The target is a DUF4258 domain-containing protein from Paracoccus.

Target sequence: MTRKVIVSDHAILRYLERVGGFDIARLRREIAQRVQAAADVGAGAVVIDGHSFLIDKGEFGPVVVTVLPVGKLPRNLMGGER

Starting binder sequence: MSRAEKIFEKFQRTIFELRDYFREQLEAVGSSSPERQSEIYTQQIGSLLSAYEEFVEELEEAEE

Here is the predicted structure of the unmutated complex.
Amino acid sequence: MTRKVIVSDHAILRYLERVGGFDIARLRREIAQRVQAAADVGAGAVVIDGHSFLIDKGEFGPVVVTVLPVGKLPRNLMGGER
Amino acid sequence: MSRAEKIFEKFQRTIFELRDYFREQLEAVGSSSPERQSEIYTQQIGSLLSAYEEFVEELEEAEE
Repeated sequence: MTRKVIVSDHAILRYLERVGGFDIARLRREIAQRVQAAADVGAGAVVIDGHSFLIDKGEFGPVVVTVLPVGKLPRNLMGGER
Repeated sequence: MSRAEKIFEKFQRTIFELRDYFREQLEAVGSSSPERQSEIYTQQIGSLLSAYEEFVEELEEAEE
């Protein structure tokens, strides 16, 4: 039984780039710079325009493992932590 | 038009509105202030994430 169509993350990214005309390379660079700065000081997250980019250790260095709107942070990340 | 197609159409409209808005913002700044350009791209990151989050949320709700 055929279910609903699934739109992949890659398809959305390509859509934003090729149809929307967004400079994805520049956006990635802006994110990477802020994430790197946070990782360099041992922070587990950085907030970019109302979204928390959670950082963990990867096999080859720091990795953004998820992005959450600030109002939806896990309980132990809310409050005075930055 | 299916529910999923209507949800994608709404996402598409949001994306085109964001495209036009941020294009105007970047054109107004030009290359005269890299700091202001970075701020505009920062706002663009948040706006696109919010649009995508709403799109995914609506798709998940439509699966019920």

All structures and binding changes described here were predicted by computer, and none was measured in the lab.

The first candidate combined Phe11→Tyr and Arg19→Val in the binder's first helix. It came out behind the baseline, the best design so far, in the prediction. Phe11 had only grazed the target's Ile12 and Leu16, while Arg19 had rested against the target's Gly20 and Phe22. Valine probably lacked the reach of arginine's long stem, but the candidate could not be placed reliably on the target, and neither swap could be blamed alone.

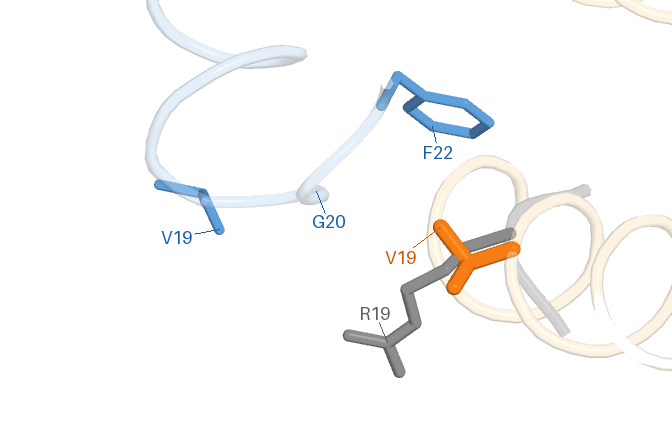
Arg19→Val beside the target's Val19, Gly20 and Phe22, with the old side chain in gray, the new one in orange and target residues in blue. Dashes in these pictures mark polar contacts in a single prediction; the text goes by what most predictions agree on, which may be fewer bonds.

Leu48→Glu, in the binder's second helix, was predicted to weaken binding greatly. The leucine had packed against the target's Phe22, and the glutamate version gave no dependable bound structure. A likely reason is that burying a carboxylate against an aromatic ring strips it of water without offering a partner for its charge.

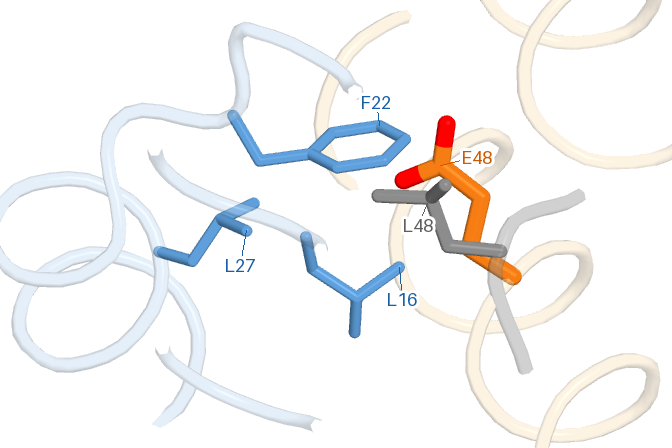
Leu48→Glu with the target's Leu16, Phe22 and Leu27.

Pairing Phe11→Leu with Tyr41→Trp put the design behind in the prediction. Tyr41, on the second helix, had lain across the target's Arg26, Leu27 and Glu30, whereas Phe11 had been marginal. The larger indole may have fitted that surface poorly, though the binding arrangement was too uncertain to show it, and the leucine may also have mattered.

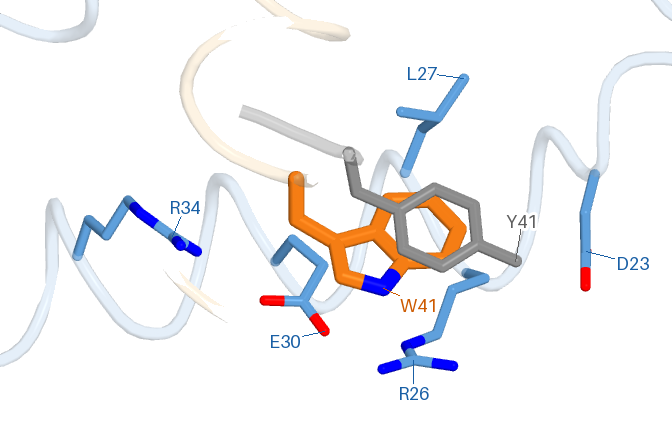
Tyr41→Trp among the target's Asp23, Arg26, Leu27, Glu30 and Arg34.

Ser38→Asp and Phe55→Leu together were predicted to weaken binding. Ser38 had hydrogen-bonded to the target's Glu30 and Arg34. Aspartate instead formed a salt bridge with the target's Arg26, but sat close to the like charge of Glu30, and the binder's Tyr41 lost its packing on that glutamate. Farther along the second helix, Leu55 scarcely reached the target's Ile12, which phenylalanine had packed against. Charge repulsion, lost packing or both could have been responsible.

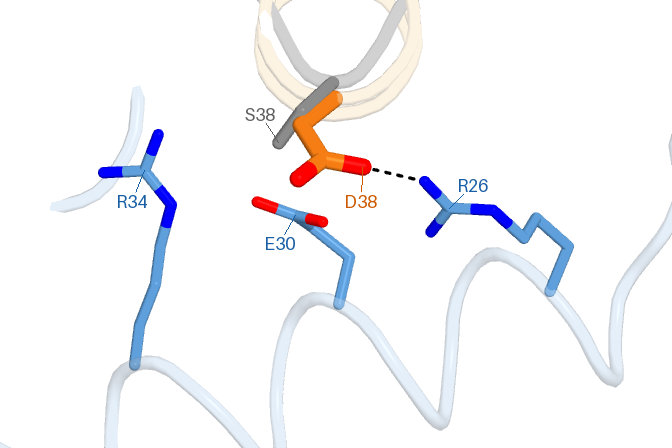
Ser38→Asp near the target's Arg26, Glu30 and Arg34.

With Phe8→Trp and Tyr41→Phe, the prediction stayed about level, and the baseline was kept. Trp8 leaned on the target's Tyr15 as Phe8 had, and Phe41 preserved the packing on the target's Arg26, Leu27 and Glu30. This suggested that the ring at position 41 mattered more than its hydroxyl.

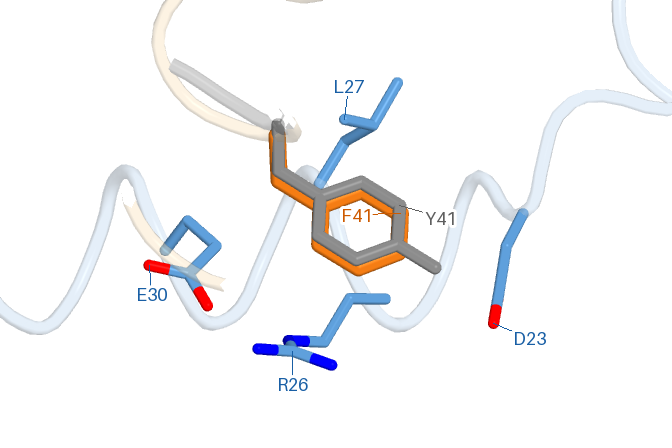
Tyr41→Phe alongside the target's Asp23, Arg26, Leu27 and Glu30.

The candidate carrying Leu49→Lys and Glu57→Ser fell far behind in the prediction. Leu49 had sat against His51 and Phe53 on a target strand, while Glu57 had only brushed the target's Lys72. No trustworthy complex emerged. Putting a charge on that aromatic patch seemed the likelier cause, although the swaps were not tested separately.

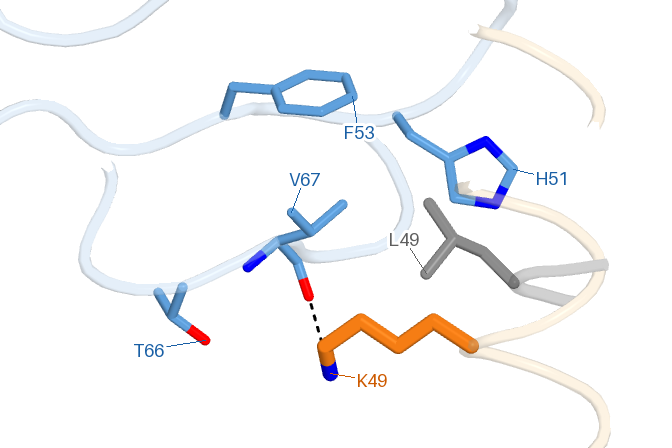
Leu49→Lys facing the target's His51, Phe53, Thr66 and Val67.

Ile7→Val with Glu63→Asn came out ahead in the prediction, and both swaps entered the baseline. Neither residue at position 7 made lasting contact with the target. Near the end of the second helix, Glu63 had packed on the target's Lys4, while asparagine only skimmed Lys4 and Val5. These contacts did not explain the gain.

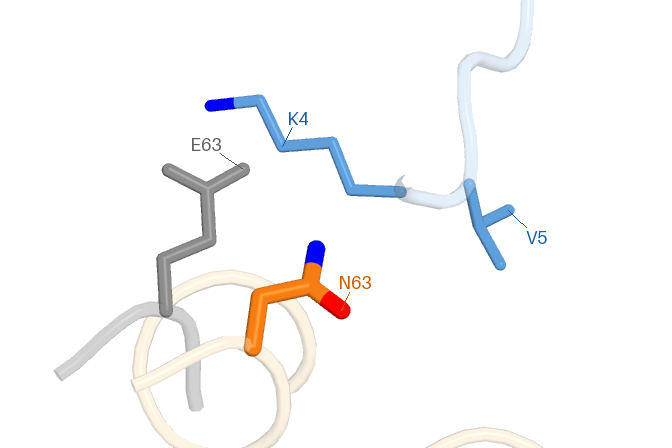
Glu63→Asn next to the target's Lys4 and Val5.

The prediction placed Gln12→Trp behind the new baseline. In the first helix, glutamine had hydrogen-bonded to the target's Tyr15. Tryptophan traded that bond for packing on Tyr15 and Leu16. The binder's Ile15 gained contact with the target's Phe22, but its Phe11 came away from Tyr15. The added bulk apparently did not repay the lost hydrogen bond and the disturbance to its neighbors.

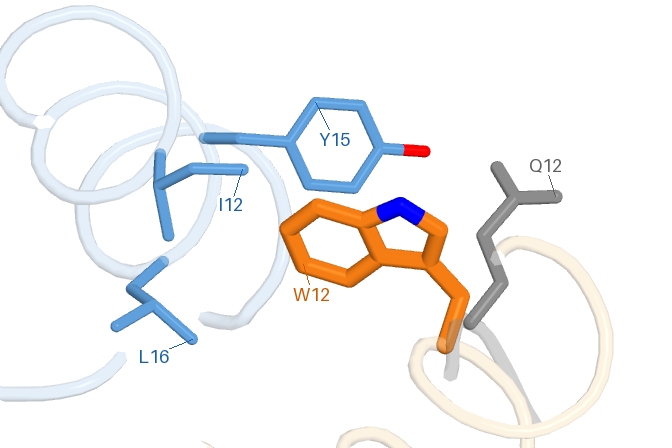
Gln12→Trp with the target's Ile12, Tyr15 and Leu16.

A large drop in predicted binding followed Phe16→Ile and Gly46→Pro. Phe16 had covered the target's Val19, and Gly46 had been in faint contact with the target's Asp49 and His51. The model could not settle on a bound arrangement. Proline lacks the backbone NH needed in the middle of a helix and may have distorted the second one, but losing the ring at position 16 could also have contributed.

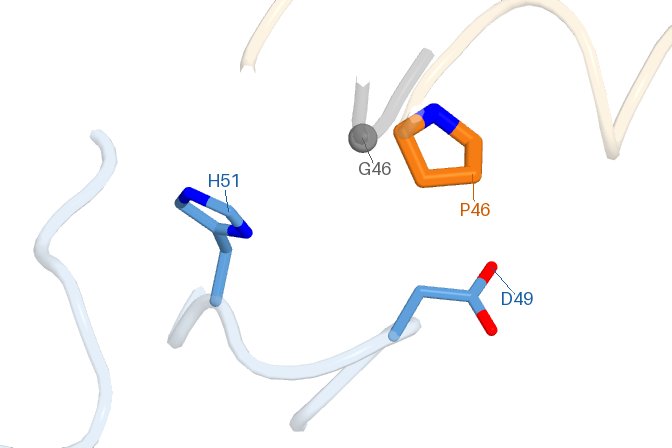
Gly46→Pro near the target's Asp49 and His51.

Ile15→Leu and Gln44→Met left the design far behind in the prediction. Leu15 kept isoleucine's packing on the target's Leu16 and also touched Tyr15, while Met44 lay against the target's Phe22 and Leu27, just as glutamine had. Nothing in these contacts accounted for so large a loss.

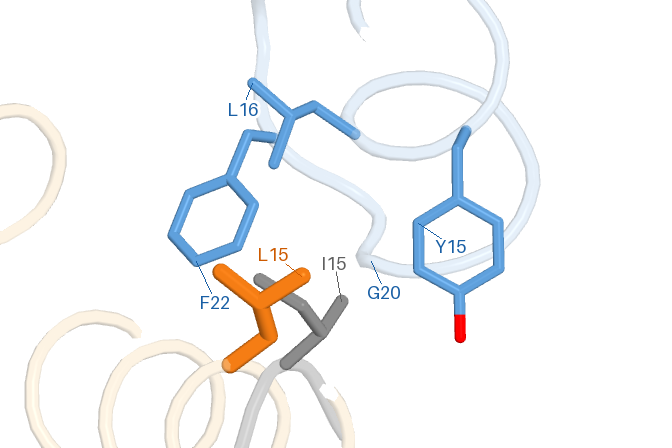
Ile15→Leu among the target's Tyr15, Leu16, Gly20 and Phe22.

Thr42→Asp with Gly46→Asn, a turn apart on the second helix, was predicted to weaken binding. Threonine's hydrogen bond to the target's Arg34 became a salt bridge, and the aspartate also packed on the target's Ile48, but its charge came close to Glu30. Asn46 rested on the target's Asp49 and hydrogen-bonded to His51 and the backbone of Gly50, and the binder's Glu53 gained packing on His51. However, the binder's Ser38 lost its bond to Arg34, and its Ile45 lost contact with Ile48. The new interactions seemed to come at the expense of the existing fit.

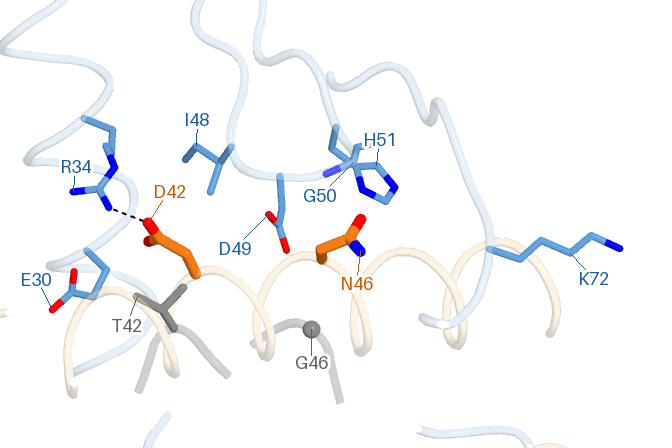
Thr42→Asp and Gly46→Asn with the target's Glu30, Arg34, Ile48, Asp49, Gly50 and His51.

On its own, Gly46→Leu came out far behind in the prediction. Leucine packed on the target's His51 and Phe53, and the binder's Thr42 reached the target's Ile31. Yet the binder's Leu49 lost His51, and the Ser38 bond to Arg34 and the Ile45 contact with Ile48 disappeared, as they had with Asn46. Glycine probably let the helix sit close to the target, with little room for a bulky side chain.

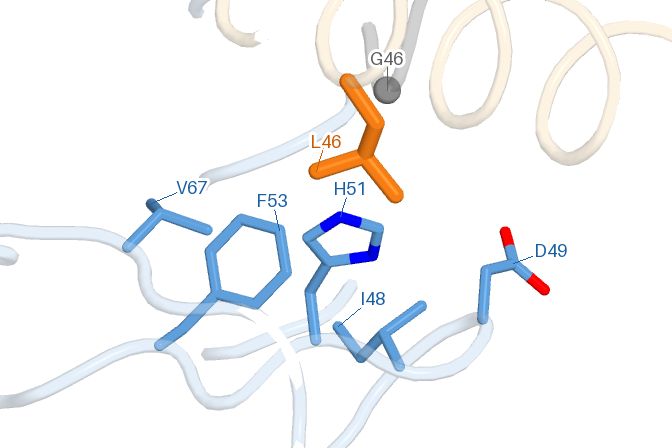
Gly46→Leu beside the target's Ile48, Asp49, His51, Phe53 and Val67.

Glu53→Phe was predicted to strengthen binding greatly and joined the baseline. The glutamate, on the second helix, had hydrogen-bonded to the target's His51 and touched Pro69. Phenylalanine packed against His51, Val67 and Pro69, while the binder's Ser50 took up hydrogen bonding to His51. This largely nonpolar patch evidently suited a ring better than a charge, and the histidine still had a polar partner.

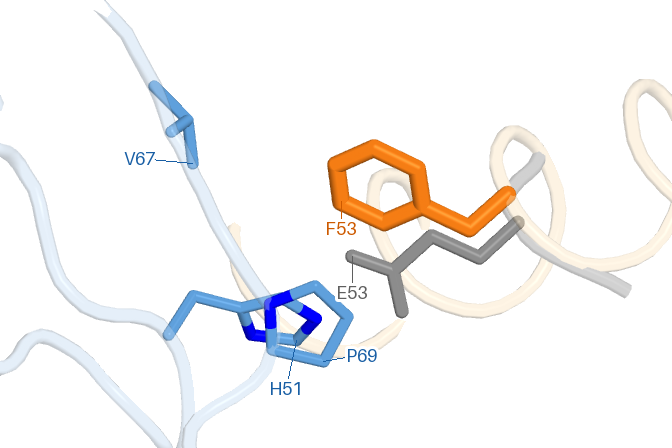
Glu53→Phe against the target's His51, Val67 and Pro69.

Combining Ile15→Leu with Leu18→Phe sharply weakened predicted binding. Leu15 added the target's Phe22 to the Tyr15 and Leu16 contacts that isoleucine made in this baseline, while position 18 hardly met Phe22 with either side chain. Elsewhere, the binder's Phe11 lost the target's Tyr15 and its Phe55 lost Ile12. Both candidates containing Leu15 had now fared badly, hinting that isoleucine's branched shape mattered, though leucine was never tried there alone.

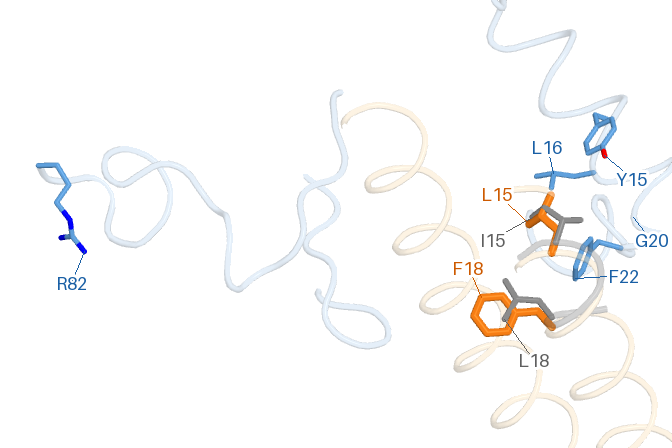
Ile15→Leu and Leu18→Phe with the target's Tyr15, Leu16, Gly20, Phe22 and Arg82.

Tyr52→Lys and Glu58→Ser moved the design ahead in the prediction, and both were carried forward. Tyr52, on the second helix, had hydrogen-bonded to the target's Asp9 and packed on Asp9 and Ile12. Lysine formed a salt bridge with Asp9 while still lying against Ile12, a good match for a hydrocarbon stem with a positive tip. Position 58 had no stable target contact before or after. The salt bridge was thus a plausible source of the gain, but its effect was not isolated.

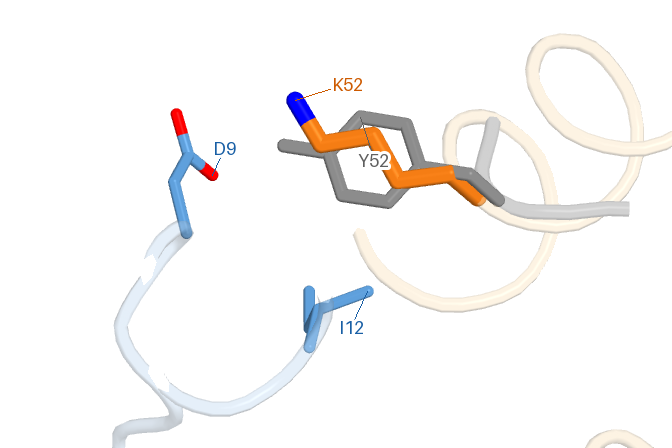
Tyr52→Lys by the target's Asp9 and Ile12.

Tyr41→Glu came out behind in the prediction. Glutamate made a salt bridge with the target's Arg26, but gave up the ring's packing on Arg26, Leu27 and Glu30 and approached Glu30's negative charge. The binder's Thr42 picked up contact with the target's Asp49, while its Ser38 lost its bonds to Glu30 and Arg34. As with the aspartates at positions 38 and 42, pairing with an arginine seemed to bring repulsion from Glu30 along with it.

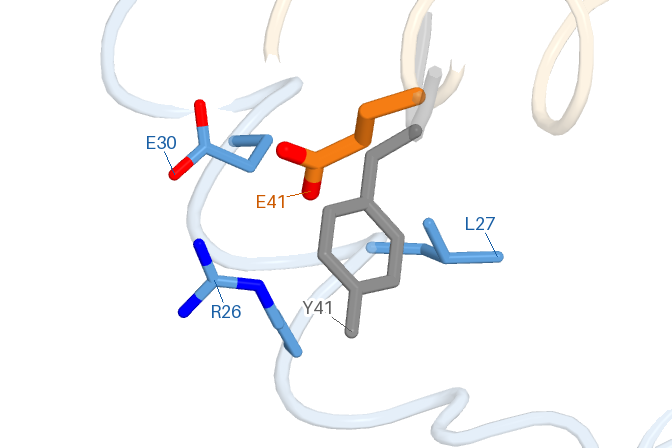
Tyr41→Glu near the target's Arg26, Leu27 and Glu30.

Asn63→Glu, which restored the starting residue, was predicted to weaken binding, so asparagine stayed. In this baseline, Asn63 packed on the target's Lys4 and hydrogen-bonded to the backbone of Val5. Glutamate kept those interactions and also packed on Val5, but the binder's Ala4 lost its own contact with Val5. The result supported a role for Asn63 in the earlier gain, though the contacts left the reason unclear.

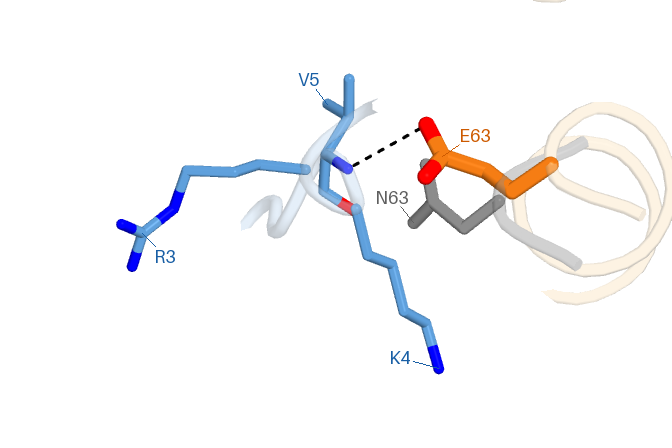
Asn63→Glu with the target's Arg3, Lys4 and Val5.

The best design carried Ile7→Val, Tyr52→Lys, Glu53→Phe, Glu58→Ser and Glu63→Asn. It came out far ahead of the starting binder in the prediction, with a confidently modelled interface.

Final binder sequence: MSRAEKVFEKFQRTIFELRDYFREQLEAVGSSSPERQSEIYTQQIGSLLSAKFEFVESLEEANE

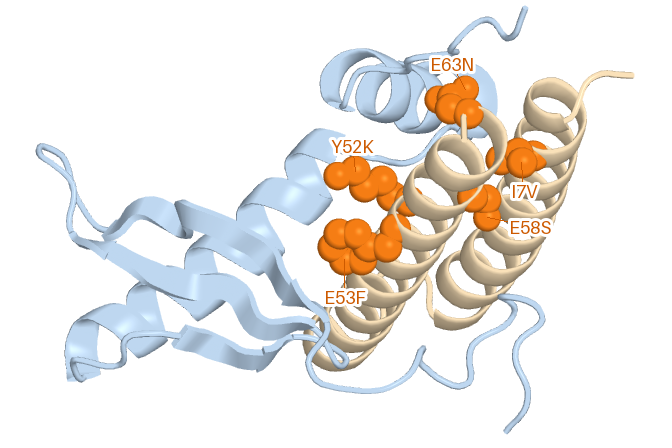
The whole final complex, with the target in pale blue, the binder in pale orange and side chains that differ from the start as orange spheres.

Against this target, the predictions favored nonpolar packing along the binder's second helix: Leu48 on the target's Phe22, Ile45 on Leu27, Ile31 and Ile48, and Leu49 on His51, Phe53 and Val67. The clearest gain came from phenylalanine at binder position 53, covering the target's His51, Val67 and Pro69. Binder position 41 accepted tyrosine or phenylalanine over the target's Arg26, Leu27 and Glu30. On the first helix, the favored designs kept Ile15, Phe16 and Arg19 against the target's surface from Tyr15 to Phe22, although these positions were changed only in pairs of swaps.

The favored polar residues on the binder were Gln12 for the target's Tyr15, small neutral Ser38 and Thr42 for the Glu30 and Arg34 patch, Lys52 for Asp9, and Asn63 beside Lys4 and Val5. The predictions argued against acidic side chains near the target's Glu30, charges at binder positions 48 and probably 49, and bulk in place of Gln12 or Gly46, where new contacts displaced existing ones.